# Shaping an antibody interface for a PepSY domain

A glutamate sat in a loop at the heart of this site, hydrogen-bonded to the antibody's CDR-H3. It belonged to the target, a PepSY domain-containing protein from Alphaproteobacteria.

Target sequence: MKRNSRLSILVLSLLFSPSAVAPAQAETCSRRMGPYLTNDAAAAAAQEIQGAGYETSGIWGEGGIVSDWSNRRYFFNIFFDC

Starting antibody Fv: VH: EVQLEQSGAELMKPGASVKISCKATGYRARGYPTEWIKQRPGHSLEWIGEINPNNGEAYYNEKVKGKVTFTADASSNTAYMQLSSLTSEDSAVYYCARWINSRRYWGQGTTLTVSS VL: DIELTQSPATLSVTPGDSVSLSCRASQSVYSNLHWYQQKSHESPRLLIKYASTLMSGIPSRFSGSGSGTDFTLSINSVETEDFGVYFCQQRLDYPYTFGGGTKLDIK

Structure prediction before any mutation:
Amino acid sequence: MKRNSRLSILVLSLLFSPSAVAPAQAETCSRRMGPYLTNDAAAAAAQEIQGAGYETSGIWGEGGIVSDWSNRRYFFNIFFDC
Amino acid sequence: EVQLEQSGAELMKPGASVKISCKATGYRARGYPTEWIKQRPGHSLEWIGEINPNNGEAYYNEKVKGKVTFTADASSNTAYMQLSSLTSEDSAVYYCARWINSRRYWGQGTTLTVSS
Amino acid sequence: DIELTQSPATLSVTPGDSVSLSCRASQSVYSNLHWYQQKSHESPRLLIKYASTLMSGIPSRFSGSGSGTDFTLSINSVETEDFGVYFCQQRLDYPYTFGGGTKLDIK
């Protein structure tokens, strides 16, 4: 899946459920991204999100075992004001 | 302006435990992860890990697994790092830090000395 | 873990000299490489984010370049306030590793 430099409003609207929002004080939310099949795919996605002005976490992997790393998947978090 | 204020220096015996605090103040200080970084005298910086104060999710460097526990109190905007089973290798300055909106904030450092 | 190797370990110069500090990553970090300055008994200060973006308030004599695995911090015409230790850090992958540092000393 390719992410454009404008981080889709559609993706962000899925993160922001239509709930009442506290008016006087900004909150910070996070969203997990993944699974990505490779670290390079996660890195490309994170770079696109950073270019749109959002902060991201480091990339980490989950799954896979010494005998079969092909099942390892990669993730990161996005941080944003909500 | 965001500021990170750490608890004071600690002098500890081997085998003890210690808890270091990092309080964030300032507009938009809430909700971003608090990172912890170790620096032994004459050594480089070592990234220990971070905790997300909103959900308590933490990442630990494998090198400190079992040594370190992070907690956070969102209501006071304070993060904590507990070190257990102290040895002389734990003697260092410990920094907390945050990366917020492409700016980098550091605490003043907390010196931990472990000696018999 | 991504290993960062900084060279040289120590660099002795006279104020007015121009210098370059190297940071090499064991695998690509793209441009997610950041440079810090640390003076004695102080917390580090971020100089350059994302390889080449100079932070607000940092003198323009500082610049950064590189991508992938090879990165350079350059100081054009070193001033006495520039002496200290310089660290690179990658923030692509957990754990966010630092380089070993380059000490910039007066000759």

All structures and changes in binding were computed, not measured. Numbering is sequential along each chain; antibody residues carry VH or VL, and unprefixed residues are the target's. Each trial modified the parent, the best design so far, and its replacements were kept only if it came out ahead.

## Trial 1

VH G31S and VH Y59L replaced residues that grazed T28 and W60, respectively, while VL Y50F removed a hydroxyl from the ring lying against Q50. Predicted affinity was much lower. No reliable complex emerged, leaving the cause open.

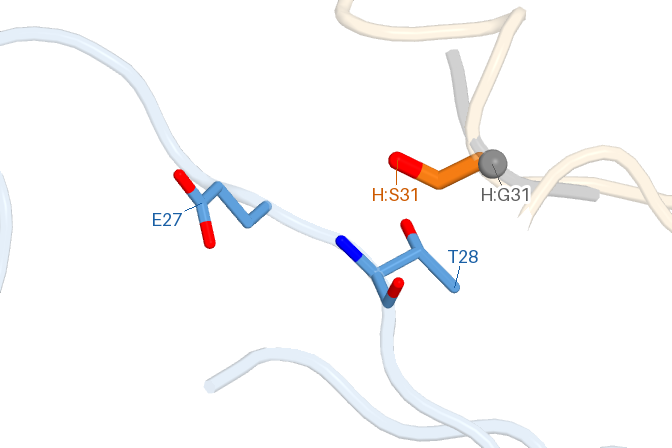
VH G31S, overlaid on the parent's pose near target E27 and T28, with the old side chain gray, the new one orange and target residues blue. Each close-up shows one of several predicted models, with close polar atoms joined by dashes; the text counts only contacts that most of the models share.

## Trial 2

VH G31Y added a ring beside T28, and VH N101R lengthened a residue whose backbone hydrogen-bonded to the loop glutamate, E55. The pair came out far behind in the prediction and could not be placed with confidence. Both variants so far had lost VH G31, whose small size or flexibility may have suited CDR-H1.

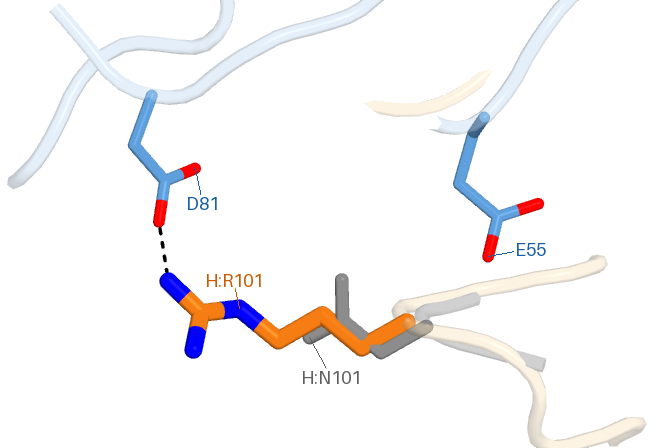
VH N101R with target E55 and D81.

## Trial 3

VH Y27R changed a residue without steady target contact, and VH P33M replaced a proline resting on F79. Predicted affinity was far lower, with no dependable binding geometry. Proline may have both stiffened the loop and fitted the phenyl ring.

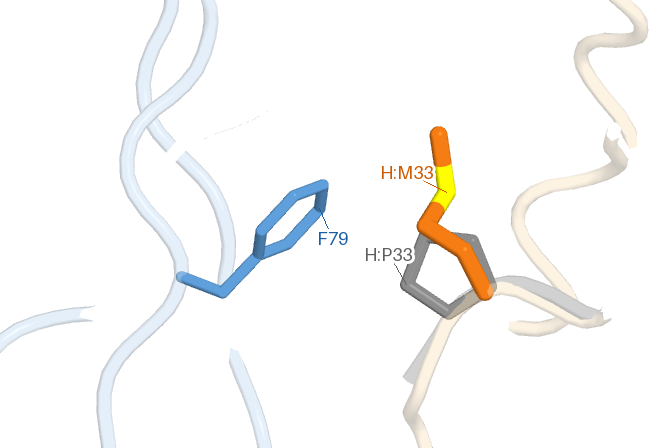
VH P33M, overlaid on the parent's pose beside target F79.

## Trial 4

VH R28K conserved a charge that made no lasting target contact, while VH N55G removed a side chain brushing S30. The variant finished far behind in the prediction. Its placement was uncertain, and the parent's sparse contacts here offered no explanation.

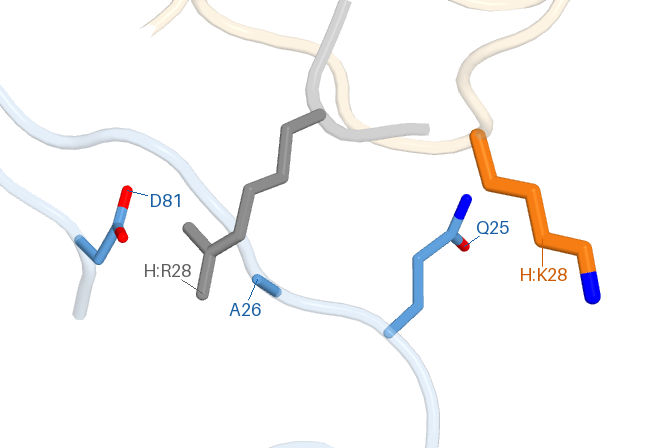
VH R28K, overlaid on the parent's pose near target Q25, A26 and D81.

## Trial 5

VH W99M replaced an indole that lay against E55 and hydrogen-bonded to it. VL Y30L replaced a tyrosine that bonded to D40 and touched A43, and VL D93G removed a hydrogen-bond partner of N39. Predicted affinity was much higher, and this variant became the parent.

VH M99 still packed against E55 and VL L30 against A43, while VL G93 grazed G58 and I59, and VH N54 gained contact with C29. The lost hydrogen bonds may have been worth little, since polar groups must shed water to form them. Smaller side chains perhaps also eased the fit, but no single replacement could be credited.

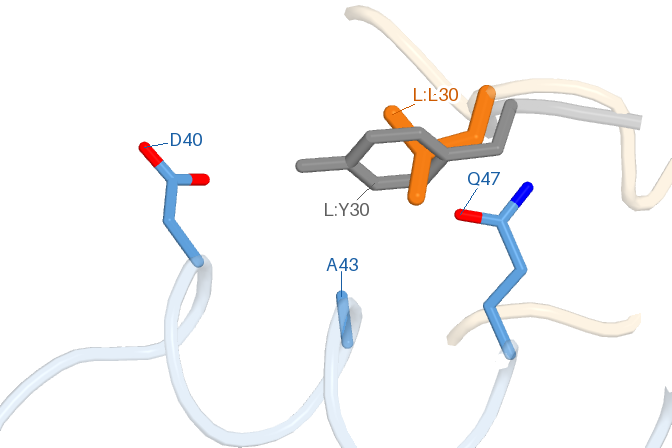
VL Y30L with target D40, A43 and Q47.

## Trial 6

VH P33V and VL Y50L put branched aliphatic side chains where rings had met F79 and Q50, respectively. The design came out far behind in the prediction, without a trustworthy pose. Hydrophobicity alone apparently could not stand in for at least one ring.

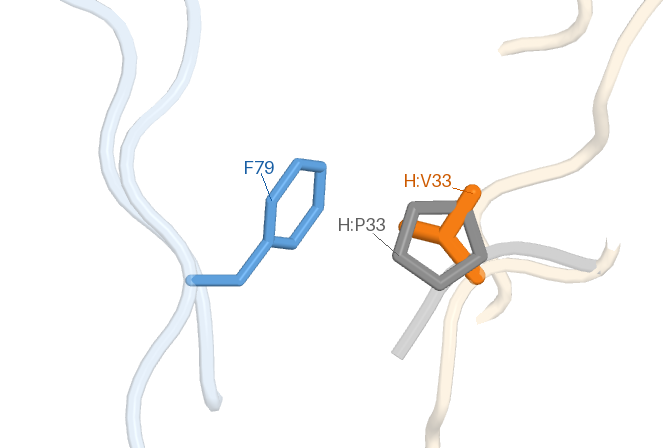
VH P33V, overlaid on the parent's pose beside target F79.

## Trial 7

VH P33Y enlarged the residue against F79. VL Y94L replaced a ring that covered S57, G58 and W60, at a position sharing a backbone hydrogen bond with I59. Predicted affinity was much lower, and no convincing complex formed. Crowding at F79 or loss of the flat VL ring could have been responsible.

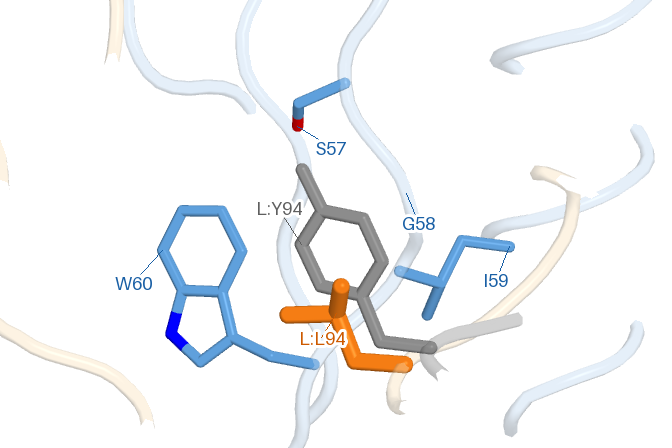
VL Y94L with target S57, G58, I59 and W60.

## Trial 8

VH P33H offered F79 a polar ring, and VH E50Q neutralized a residue lightly touching S57. The pair fell far behind in the prediction, with no settled pose. Every replacement of VH P33 had now fared alike, suggesting a need for proline, although none was tested alone.

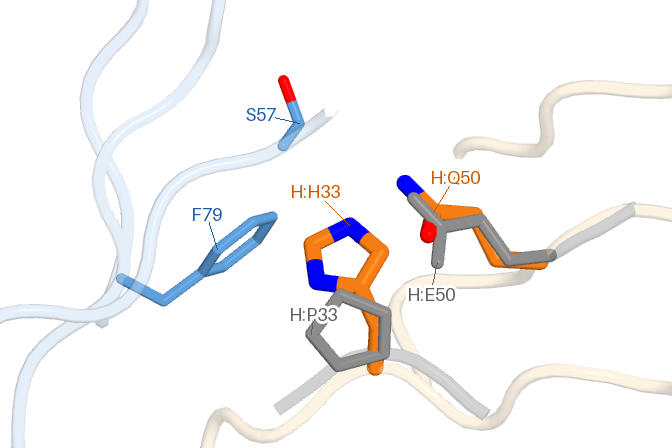
VH P33H and VH E50Q, overlaid on the parent's pose near target S57 and F79.

## Trial 9

VH S102I altered a residue whose backbone bonded to E55, and VL L30Y restored tyrosine against A43. Predicted affinity was lower. VL Y30 regained its bond to D40, but VH I102 lost the backbone bond and only skimmed G53 and E55. Branching close to the backbone may have disturbed CDR-H3.

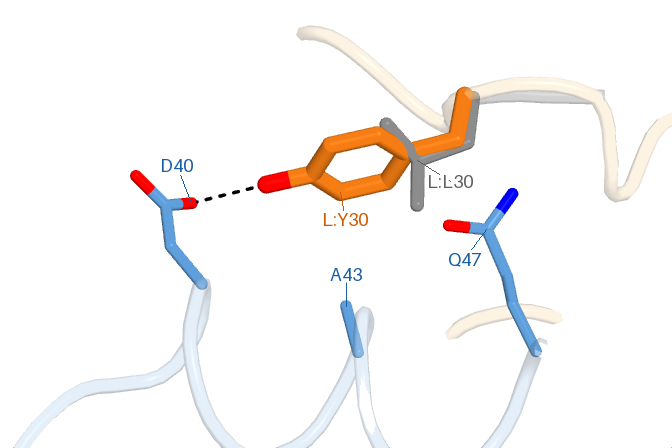
VL L30Y with target D40, A43 and Q47.

## Trial 10

VH Y32D replaced a ring that contacted E55, F79 and F80 and hydrogen-bonded to D81. VH I100P changed a residue grazing E55, and VH N101D one bonded to it through the backbone. The variant came out far behind in the prediction and had no reliable placement. The new carboxylates were probably repelled by E55 and D81, and proline may have distorted the loop.

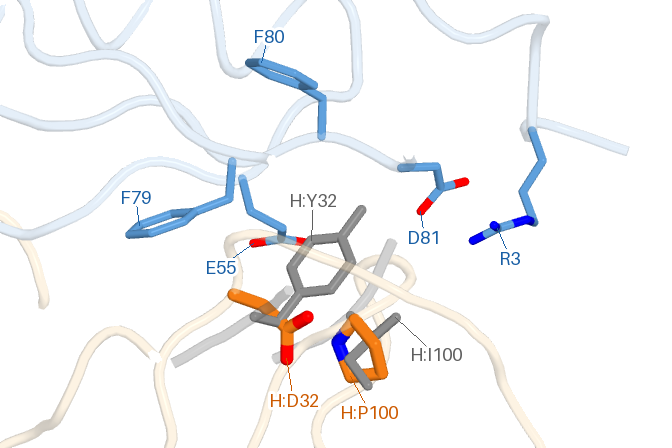
VH Y32D and VH I100P, overlaid on the parent's pose near target E55, F79, F80 and D81.

## Trial 11

VH Y32W enlarged the ring bonded to D81, VH N52D charged a hydrogen-bond partner of S30, and VL Y94F trimmed the ring over S57, G58 and W60. Predicted affinity was lower.

VH W32 kept E55 and F79 and bonded to T28, but lost F80 and D81. VH D52 traded S30 for packing against F79, whereas VL F94 preserved the tyrosine's contacts. The VH losses therefore seemed the likelier cause, despite added bonds from VH R30 to T28 and VH S102 to E55.

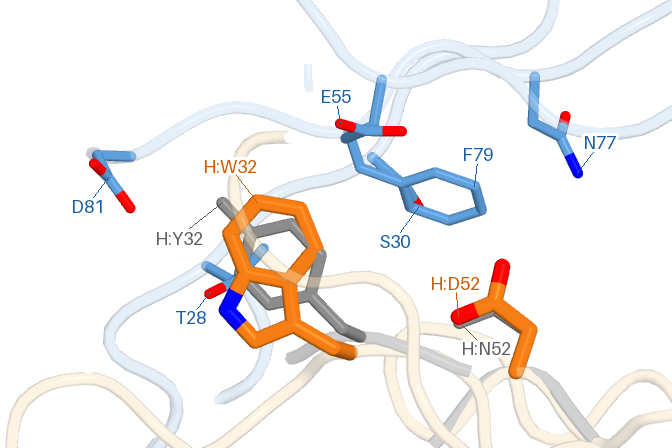
VH Y32W and VH N52D near target T28, S30, E55, F79 and D81, with the parent overlaid on the new pose.

## Trial 12

VH N101R and VH S102F enlarged neighbors that both held E55 through their backbones. The pair came out ahead in the prediction and was carried into the new parent.

Both backbone bonds survived. VH R101 added a salt bridge to D81, and VH F102 spread across G53, Y54 and E55. Complementary charge and broader packing plausibly shared the gain. The same arginine had appeared in trial 2, suggesting that VH G31Y or the different parent explained that loss.

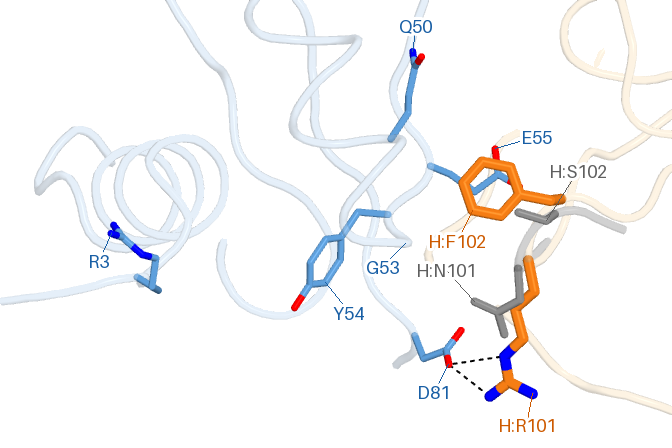
VH N101R and VH S102F with target G53, Y54, E55 and D81.

## Trial 13

VH M99W and VL L30Y restored the original aromatics where methionine now only brushed E55 and leucine met A43 and Q47. Predicted affinity was lower. VH W99 packed against E55 without a hydrogen bond, while VL Y30 kept A43 and bonded to D40 but lost Q47. Together with trial 9, this suggested that leucine better suited the helix, though neither trial isolated it.

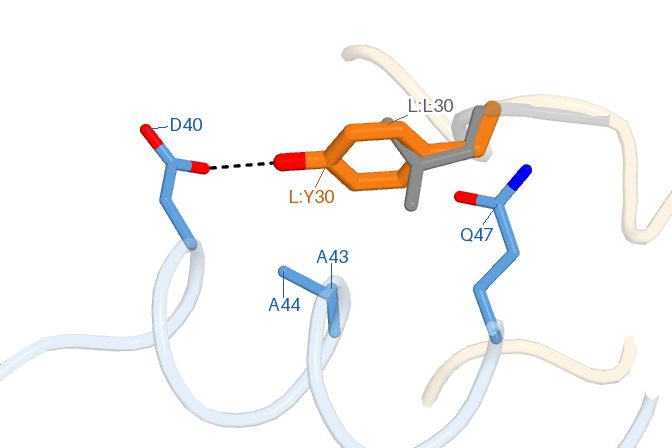
VL L30Y with target D40, A43, A44 and Q47.

## Trial 14

VH F102Y added a hydroxyl to the ring over G53, Y54 and E55. VL Y96P replaced a tyrosine that rested on G58 and bonded to its backbone. The design landed far behind in the prediction.

VL P96 made no steady contact, and VH Y102 moved to D81. VL K49 and VL Y50 now engaged E55, while VH contacts with C29 and C82 and the VH Y32 bond to D81 disappeared. The antibody had apparently shifted, perhaps after losing its anchor at G58.

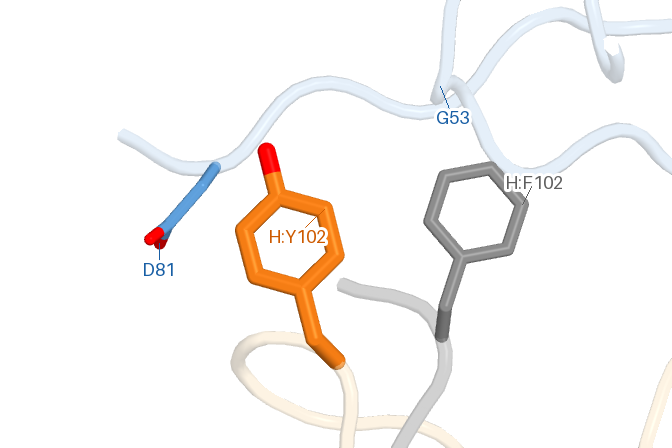
VH F102Y near target G53 and D81, with the parent overlaid on the new pose.

## Trial 15

VH A29G and VH I100T changed residues grazing C82 and E55, respectively, and VL Y94H shrank the ring covering S57, G58 and W60. Predicted affinity was much lower. VL H94 lost S57, VH R101 its bond to E55, VH F102 its contact with G53, and VH R30 its contact with C82. New VH contacts at S30 and W60 apparently could not offset this widespread loosening.

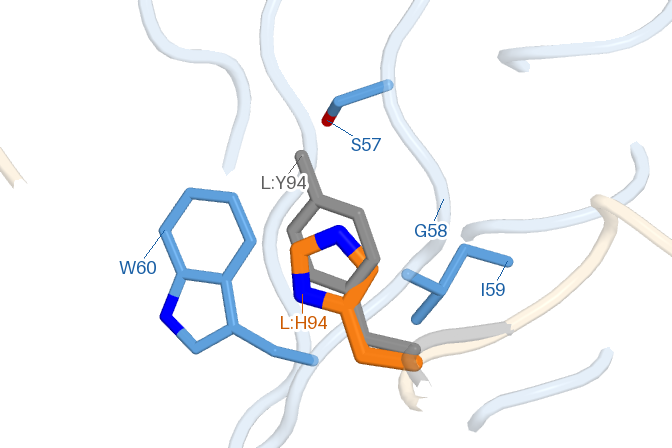
VL Y94H with target S57, G58, I59 and W60.

## Trial 16

VL L30M replaced the leucine against A43 and Q47, and VL Y94Q put a flexible amide in place of the ring over S57, G58 and W60. The pair came out far behind in the prediction. VL M30 retained both helix contacts. VL Q94 kept W60 and the I59 backbone bond but lost S57 and G58, and VL L92 no longer packed against A43 or I59. The missing ring was the likelier cause.

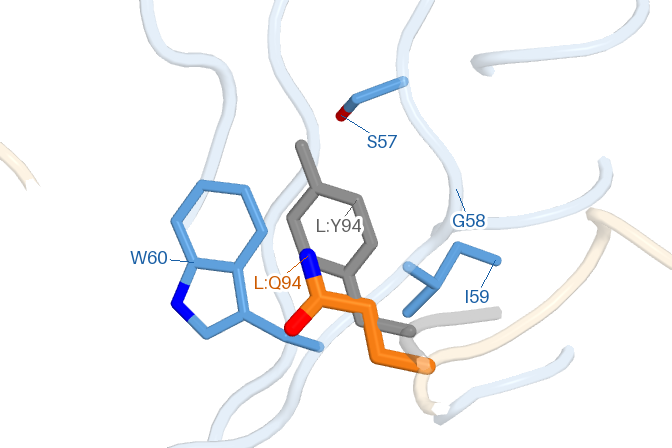
VL Y94Q with target S57, G58, I59 and W60.

## What the target wants from a binder

The best design came from trial 12, with much higher predicted affinity than the start. It carried VH W99M, VH N101R, VH S102F, VL Y30L and VL D93G.

Final antibody Fv: VH: EVQLEQSGAELMKPGASVKISCKATGYRARGYPTEWIKQRPGHSLEWIGEINPNNGEAYYNEKVKGKVTFTADASSNTAYMQLSSLTSEDSAVYYCARMIRFRRYWGQGTTLTVSS VL: DIELTQSPATLSVTPGDSVSLSCRASQSVLSNLHWYQQKSHESPRLLIKYASTLMSGIPSRFSGSGSGTDFTLSINSVETEDFGVYFCQQRLGYPYTFGGGTKLDIK

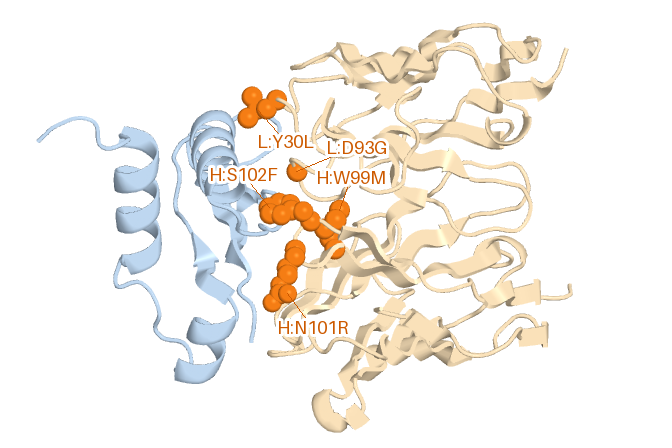
The final complex, with the target pale blue, the antibody pale orange and side chains differing from the start as orange spheres.

The predictions favored holding E55 with the CDR-H3 backbone, flanked by a positive VH R101 for D81 and an aromatic VH F102 over G53 and Y54. VH Y32 and the compact VH P33 covered F79, with the tyrosine also bonding to D81. Along S57 to W60, they favored broad rings at VL 94 and VL 96, and backbone bonds from VL 92 and VL 94 to I59. Leucines at VL 30 and VL 92 suited the helix around A43.

Because replacements always came in groups, individual preferences remained inferences. The predictions argued against acidic side chains near E55 and D81, replacing VH G31 or VH P33, shrinking the CDR-L3 rings, and trading good packing for an extra hydrogen bond.